Sequence variants of a minibinder against a transglycosylase

The target is a transglycosylase from Bacillaceae.

Target sequence: MKVICDECKKEFEIDLQTEIAKDNIEKNFFVCPNCDKEYIAFCTNQSVRKNQASIRMLYRDLRVAKTKKQNDKIKSKIKELEIVIKNEMDNLKGLIITSTD

Starting binder sequence: NVVVPPRPSILEVLDRVFIAYPDAEILEVDAYLLPDGRVFIPIIISVEEDGRRVRRLVGFYVYPDGRVEQVSEREARRTLEEALRQ

Folding the sequences together gives this model.
């Protein structure tokens, strides 16, 4: 997948990388190969990963749901969990950005 | 214009893909301007489910006001087929 770098304006292909940062936070990022600008895509920890496993099961349940009532219930659970995961990921990203150096 | 969307639009939908599929391999990402002014962003991912690799289509609409809506795989597939026929 190709993007344009904000710093050097050159096109490059995204190559997501994972690195363990402080407090066992997994940083998922990519780097512009032309100017070395780092882009943090998302951050996870064990709590986020557990919730991600749960939401994936909900999407699987949604694909096989047989009634509208089941569909609506599962969609509601997905929406609630998406908010939780999004907030957790954003908080972790903020911690990494404000950490040392 | 929408034809050459800012990079933020792509990054915003990538976040949402990784909420449900943190292990996804992104195979394809496209953007289509729909007749009603929405941008349709189909993303084809490769993930492991039940011990096998499967391809999933994750689709998003980006509205003129910037709101992002994820659609079902079925709706995304239908919209993609319509966009490809043009």
């Amino acid at each position: 997948m190709k993007v344009i770098c904000d710093e050097c304006k050159k096109e490059f292909e995204i190559d997501l990388q994972t690195e363990i940062a402080k407090d066992n936070i997994e940083k998922n990022f990519f780097v512009c190969p032309n100017c070395d600008k780092e882009y943090i895509a998302f951050c996870t920890n064990q709590s986020v990963r557990k919730n991600q496993a749960s939401i994936r099961m909900l999407y699987r349940d949604l694909r096989v749901a047989k009634t509208k009532k089941q569909n609506d219930k599962i969609k509601s659970k997905i929406k609630e969990l998406e908010i939780v995961i999004k907030n957790e990921m954003d908080n972790l990203k903020g911690l990494i950005i404000t950490s040392t150096d | 214009n929408v034809v050459v969307p800012p990079r933020p639009s792509i990054l915003e939908v990538l976040d949402r893909v990784f909420i449900a599929y943190p292990d996804a391999e992104i195979l394809e990402v496209d953007a289509y301007l729909l007749p009603d002014g929405r941008v349709f962003i189909p993303i084809i991912i490769s993930v492991e489910e039940d011990g096998r690799r499967v391809r999933r289509l994750v689709g998003f609409y980006v509205y003129p006001d910037g709101r992002v809506e994820q659609v079902s795989e079925r709706e995304a597939r239908r919209t993609l087929e319509e966009a490809l026929r043009q």

All structures and effects on binding are predicted by computation rather than measured.

The first trial changes D to W at position 23 of the binder, where the loop aspartate forms a salt bridge with target R56. The variant ranks lower than the start and is set aside. It has no reliable bound pose, perhaps because a neutral ring cannot replace the charge pairing with arginine.

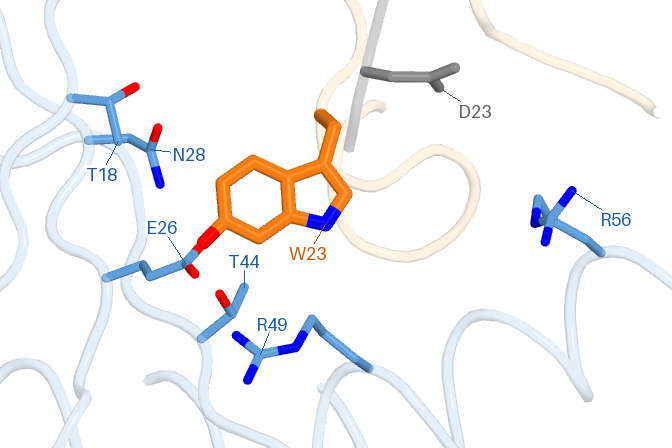
D to W at position 23 near target R49 and R56, with the old side chain in gray, the new one in orange and target residues in blue. The close-ups each come from a single predicted structure, whose polar contacts are dashed; the text follows the consensus of the predictions, so the two can differ.

The second trial changes I to S at position 19, in the binder's first helix, where isoleucine rests against target E82, I85, K86 and M89. The mutation is predicted to weaken binding greatly and is dropped. The binder can no longer be placed with confidence. Serine is probably too small and polar to cover the nonpolar parts of this target helix.

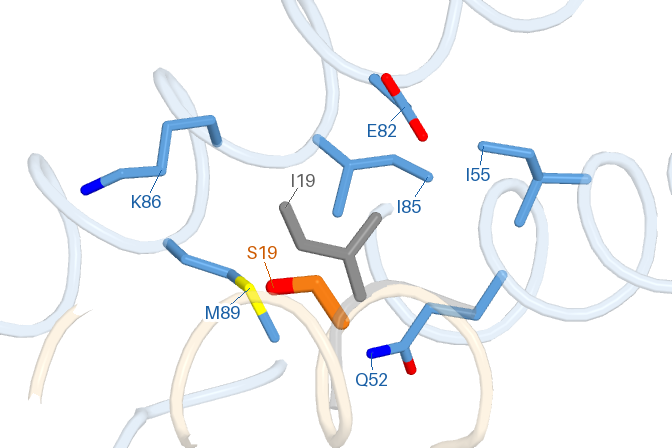
I to S at position 19, overlaid on the earlier pose, with target E82, I85, K86 and M89.

The third trial pairs D to Y at position 23 with E to D at position 49, in the third strand. The original residues form salt bridges with target R56 and R63, respectively. The pair ranks far lower, so the start is retained. No dependable pose emerges. Removing one acid and shortening the other may disturb both bridges, but their effects cannot be separated.

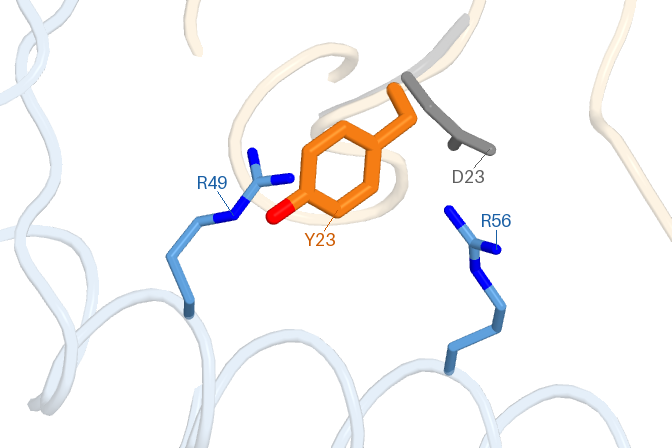
D to Y at position 23, overlaid on the earlier pose, with target R49 and R56.

The fourth trial changes A to R at position 20, a helix residue lying against target Y59. This variant outperforms the start in silico and becomes the best design so far. Arginine touches the same tyrosine and adds no partner, so the contacts leave the gain unexplained, although a longer side chain may cover the ring more fully.

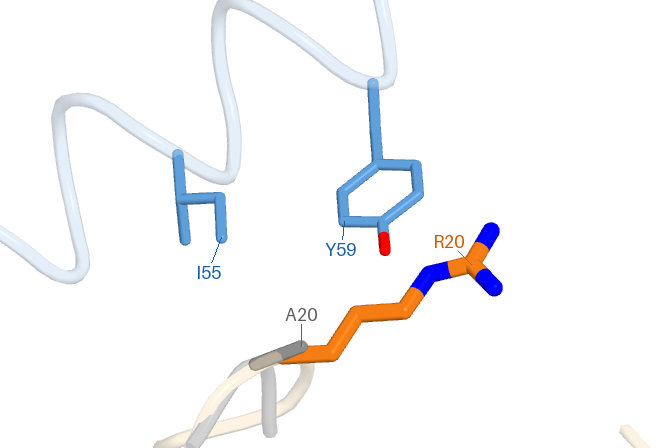
A to R at position 20, with target I55 and Y59.

With R20 in place, the fifth trial changes P to L at position 22, where the loop proline meets target Q52. The mutation is expected to reduce affinity sharply and is discarded. The modelled complex is uncertain. Proline restricts the backbone, and leucine may favor a different shape for the loop leaving the helix.

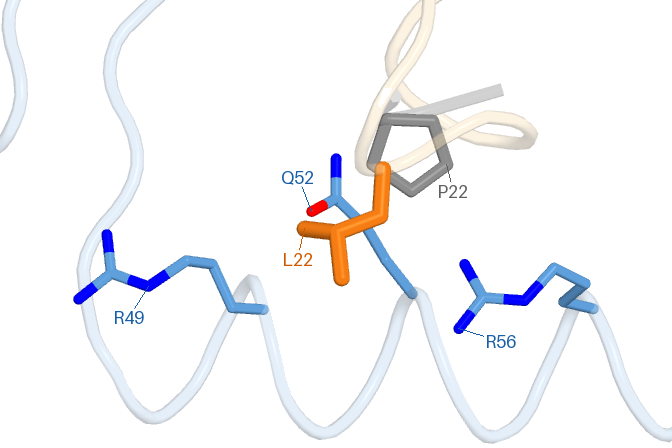
P to L at position 22, with target R49, Q52 and R56.

The sixth trial changes P to I at position 22, again replacing the contact with target Q52. It ranks far below the best design so far, and proline stays. As with leucine, there is no trustworthy pose, which suggests that branched aliphatic side chains suit this loop poorly in this background.

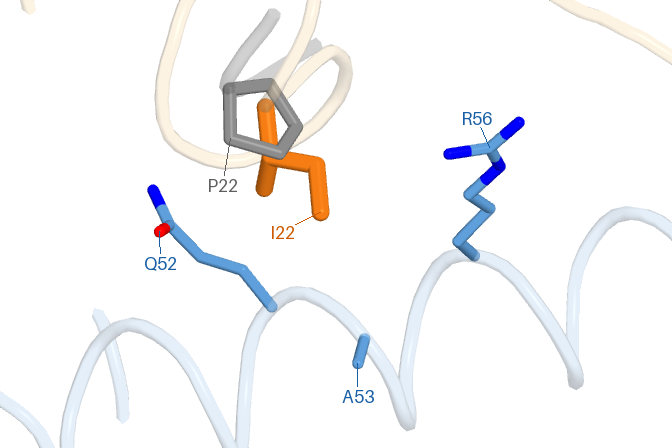
P to I at position 22, with target Q52, A53 and R56.

The seventh trial changes D to Q at position 15. This helix aspartate touches target K86 and forms a salt bridge with it, but also lies near the negative charge of target D90. The mutation is predicted to strengthen binding greatly and is carried forward. Q15 hydrogen bonds to target D90 and lies against F42 and M89. Turning a repulsion into a hydrogen bond, with new packing, probably outweighs the lost bridge.

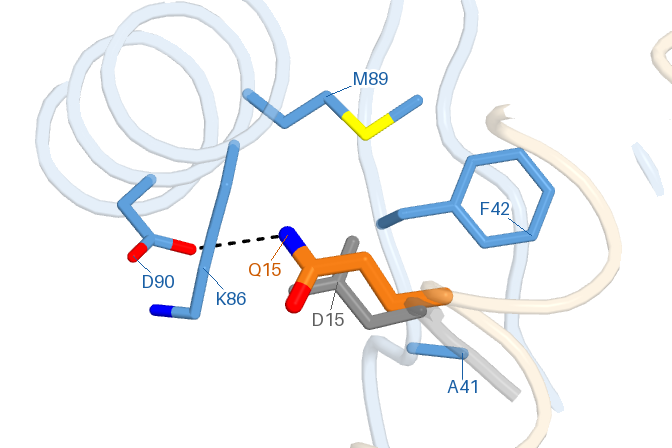
D to Q at position 15, with target F42, K86, M89 and D90.

The eighth trial changes D to A at position 30, a loop residue that only grazes target M1. The ranking is essentially unchanged, and aspartate is kept. Alanine makes equally marginal contact, suggesting that neither side chain contributes much.

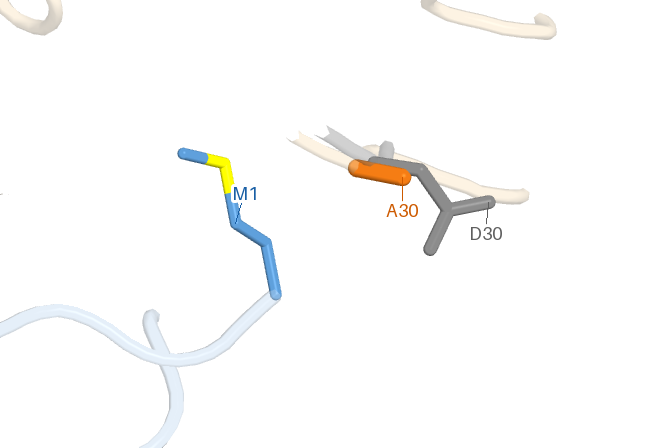
D to A at position 30, with target M1.

The ninth trial changes P to Y at position 22, beside target Q52. The variant performs about as well in silico as the best design so far and is not adopted. Y22 touches target Q52 and also A53, so proline is not essential, and bulk alone seems not to explain the earlier losses. A flat ring may fit better than a branched chain, or Q15 may make the interface more forgiving.

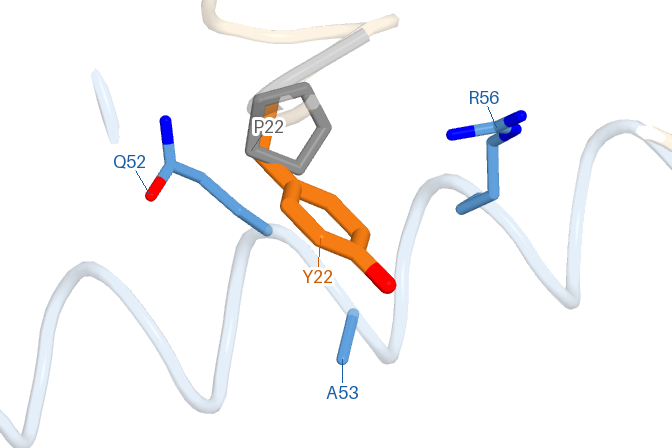
P to Y at position 22, with target Q52, A53 and R56.

The tenth trial changes F to W at position 18. This helix phenylalanine sits against target L16 and F42, while its backbone hydrogen bonds to target Q52. The variant underperforms in silico and is dropped. W18 preserves those contacts and binder I19 gains one with target E82, but binder L14 loses target F30. The larger ring may nudge the helix out of place.

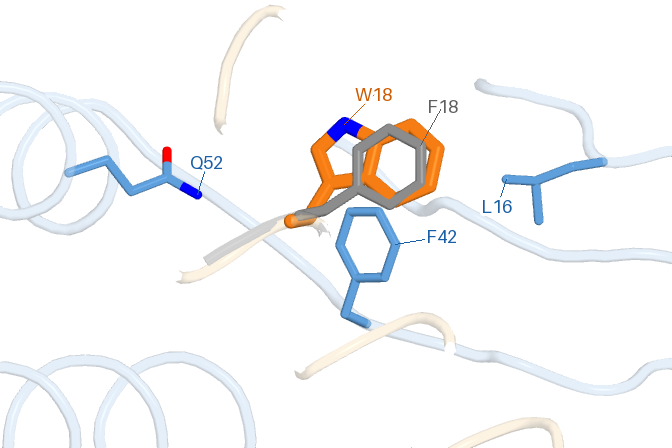
F to W at position 18, with target L16, F42 and Q52.

The eleventh trial changes F to R at position 18, replacing the same ring against target L16 and F42. This is expected to reduce affinity, so phenylalanine remains. R18 touches target F42 and M89 but gives up L16 and the bond to Q52. Again, binder I19 gains target E82 while binder L14 loses target F30. The site appears to prefer a nonpolar ring of moderate size.

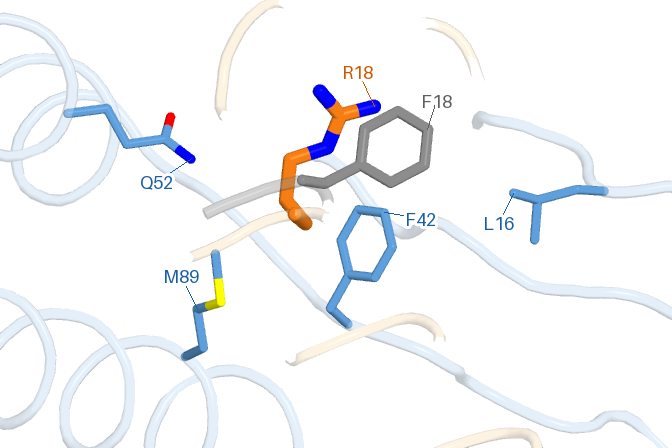
F to R at position 18, with target L16, F42, Q52 and M89.

The twelfth trial changes R to N at position 20, where arginine leans on target Y59. Predicted binding is about the same, and arginine is retained. N20 contacts and hydrogen bonds to target Y59 and E82, and its backbone bonds to target R56. Binder R7, I19 and Y21 also gain contacts. The new hydrogen bonds may only repay the cost of taking polar groups out of water.

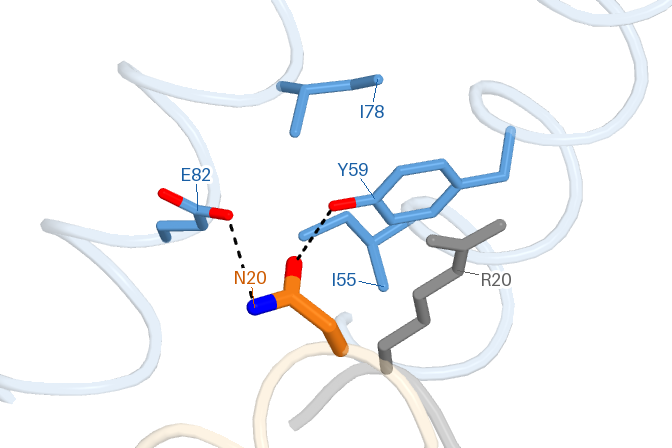
R to N at position 20, with target Y59 and E82.

The thirteenth trial combines Q to W at position 15 with D to I at position 30. Q15 touches target F42 and M89 and bonds to D90, whereas binder D30 brushes target M1. The combination ranks lower and is discarded. W15 meets target F42 and K86 without the D90 bond, and I30 has no persistent partner. Binder I19 loses target K86, although binder R7 and I10 gain contacts. The lost hydrogen bond is a plausible cause, but neither mutation is tested alone.

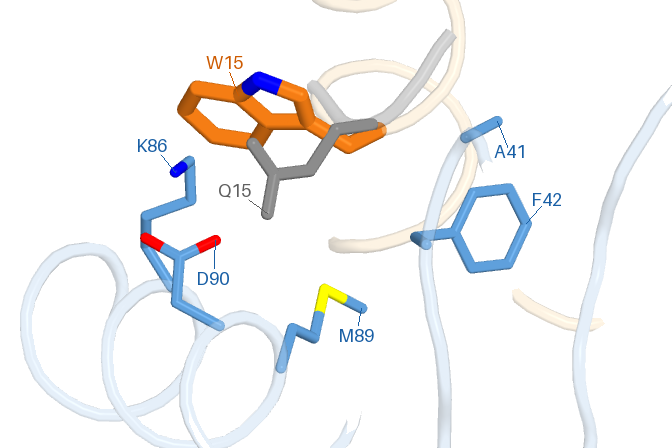
Q to W at position 15, with target F42, K86, M89 and D90.

The fourteenth trial changes P to G at position 22, beside target Q52, and V to M at position 29, where the first strand touches target M1. Together they are expected to enhance affinity, and both enter the best design so far. G22 hardly reaches target Q52, while M29 keeps the contact with target M1 and adds a hydrogen bond between their backbones. Binder R7 gains packing with target D6 and a salt bridge to E7, and binder I19 reaches target E82. A more flexible loop, a better anchored strand or both could be responsible.

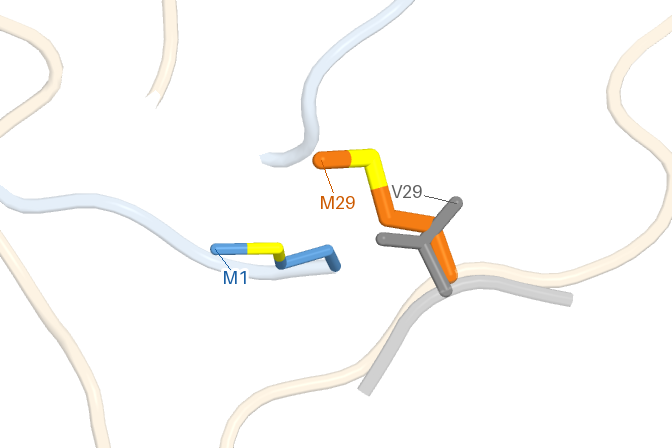
V to M at position 29, with target M1.

The fifteenth trial changes P to V at position 6, a loop residue nestled against target V3, F30 and Y39. The variant ranks about level and is not kept. V6 retains those partners and adds target F12 and a backbone hydrogen bond with I4, while binder I41 reaches target M1. However, binder R7 loses target E7 and Y39, which may cancel the gains.

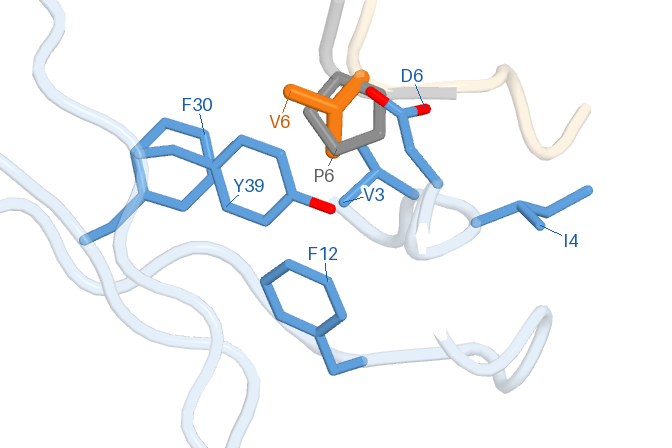
P to V at position 6, with target V3, I4, F12, F30 and Y39.

The sixteenth trial changes V to R at position 3, where the binder's opening loop lies along target K2, V3, I4 and E11. Expected affinity scarcely moves, and valine stays. R3 makes no lasting contact and binder R7 loses its bridge to target E7, while binder D50 gains one to target R60. Either these changes offset each other, or the valine's packing may matter little.

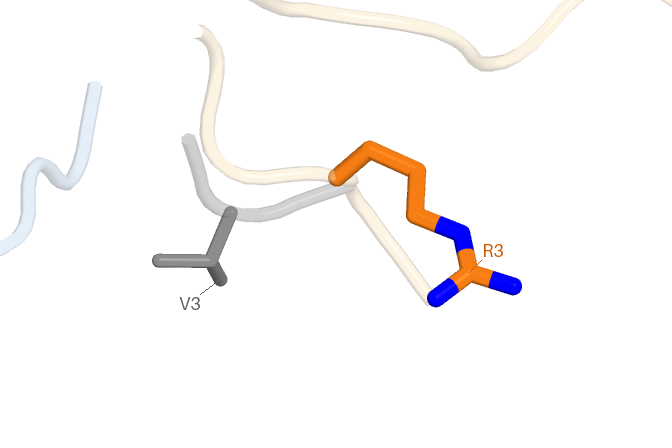
V to R at position 3, with the old binder overlaid on the new pose and no target residue near enough to draw.

The seventeenth trial joins R to I at position 20 with E to Q at position 48. R20 touches target Y59, and the backbone of E48, in the third strand, hydrogen bonds to target R56. The pair is roughly neutral in silico and is not adopted. Both interactions survive, and binder D50 gains a salt bridge to target R60. Neither original contact appears to require a charged side chain.

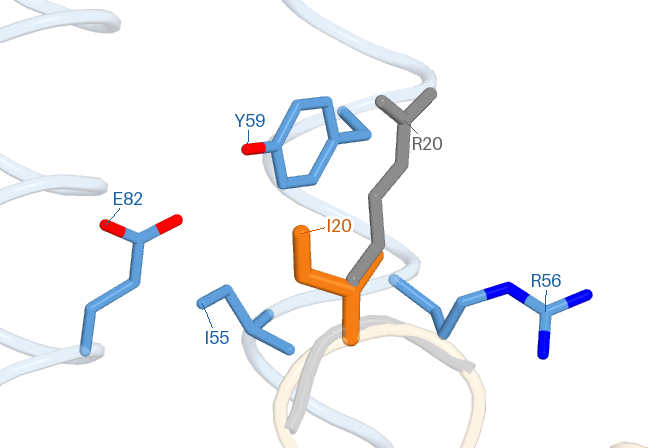
R to I at position 20, with target I55, R56, Y59 and E82.

The eighteenth trial changes V to L at position 3, next to target K2, V3, I4 and E11. The ranking holds steady, so valine is again retained. Leucine keeps all these partners except target V3, consistent with a tolerant position at the edge of the interface.

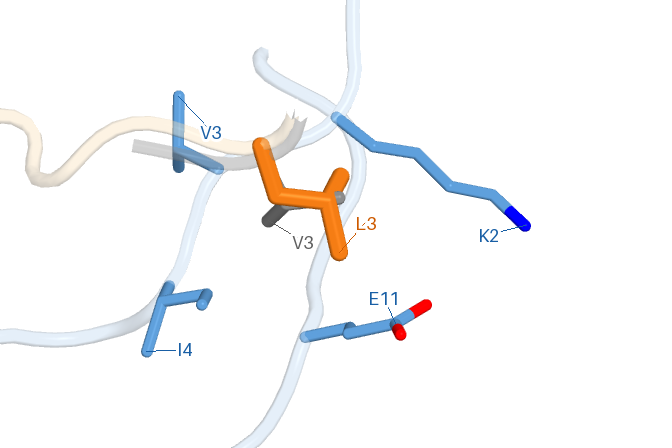
V to L at position 3, with target K2, V3, I4 and E11.

The nineteenth trial changes D to E at position 23 and M to V at position 29. D23 pairs with target R56, and M29 holds target M1 through packing and a backbone hydrogen bond. The mutations are predicted to weaken binding and are dropped. E23 has no stable contact, V29 keeps the packing without the bond, and binder R7 loses its bridge to target E7. Either mutation could contribute, so the value of methionine alone remains unresolved.

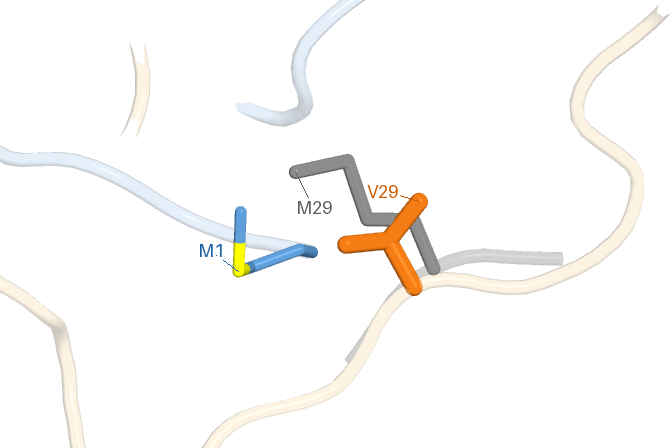
M to V at position 29, with target M1.

The best design overall comes from the fourteenth trial and ranks far higher than the start, with a confidently predicted interface. It carries D to Q at position 15, A to R at position 20, P to G at position 22 and V to M at position 29.

Final binder sequence: NVVVPPRPSILEVLQRVFIRYGDAEILEMDAYLLPDGRVFIPIIISVEEDGRRVRRLVGFYVYPDGRVEQVSEREARRTLEEALRQ

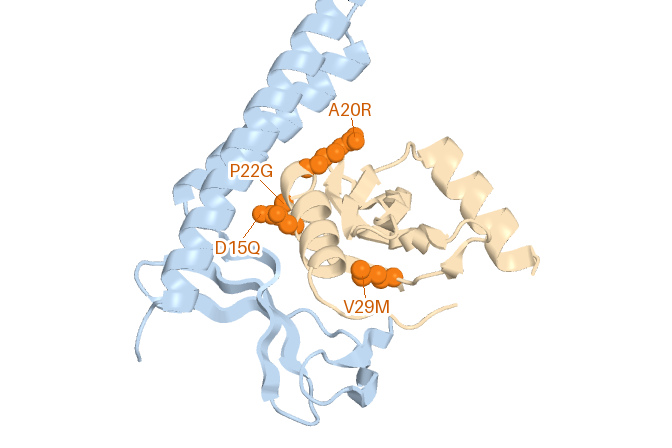
The final complex, with the target in pale blue, the binder in pale orange and side chains that differ from the start as orange spheres.

The predictions favor an interface built on the binder's first helix. They call for phenylalanine at position 18 against target L16 and F42, a hydrophobic residue such as isoleucine at position 19 against target I85 and M89, and a neutral hydrogen-bonding glutamine at position 15 beside target D90. At position 20, facing target Y59, arginine outranks alanine, with asparagine and apparently isoleucine comparable to arginine. Binder I10, L11 and L14 extend the nonpolar face, although they are not varied.

Around the helix, the predictions favor aspartate at position 23 opposite target R56, and G22 together with M29, whose backbone pairs with target M1. Positions 3, 6 and 30 accept the single mutations tried, and extra contacts alone do not ensure a higher rank. The models argue against an acid at position 15, tryptophan or arginine at 18, serine at 19, leucine or isoleucine at 22, and replacements at 23 that give up the salt bridge.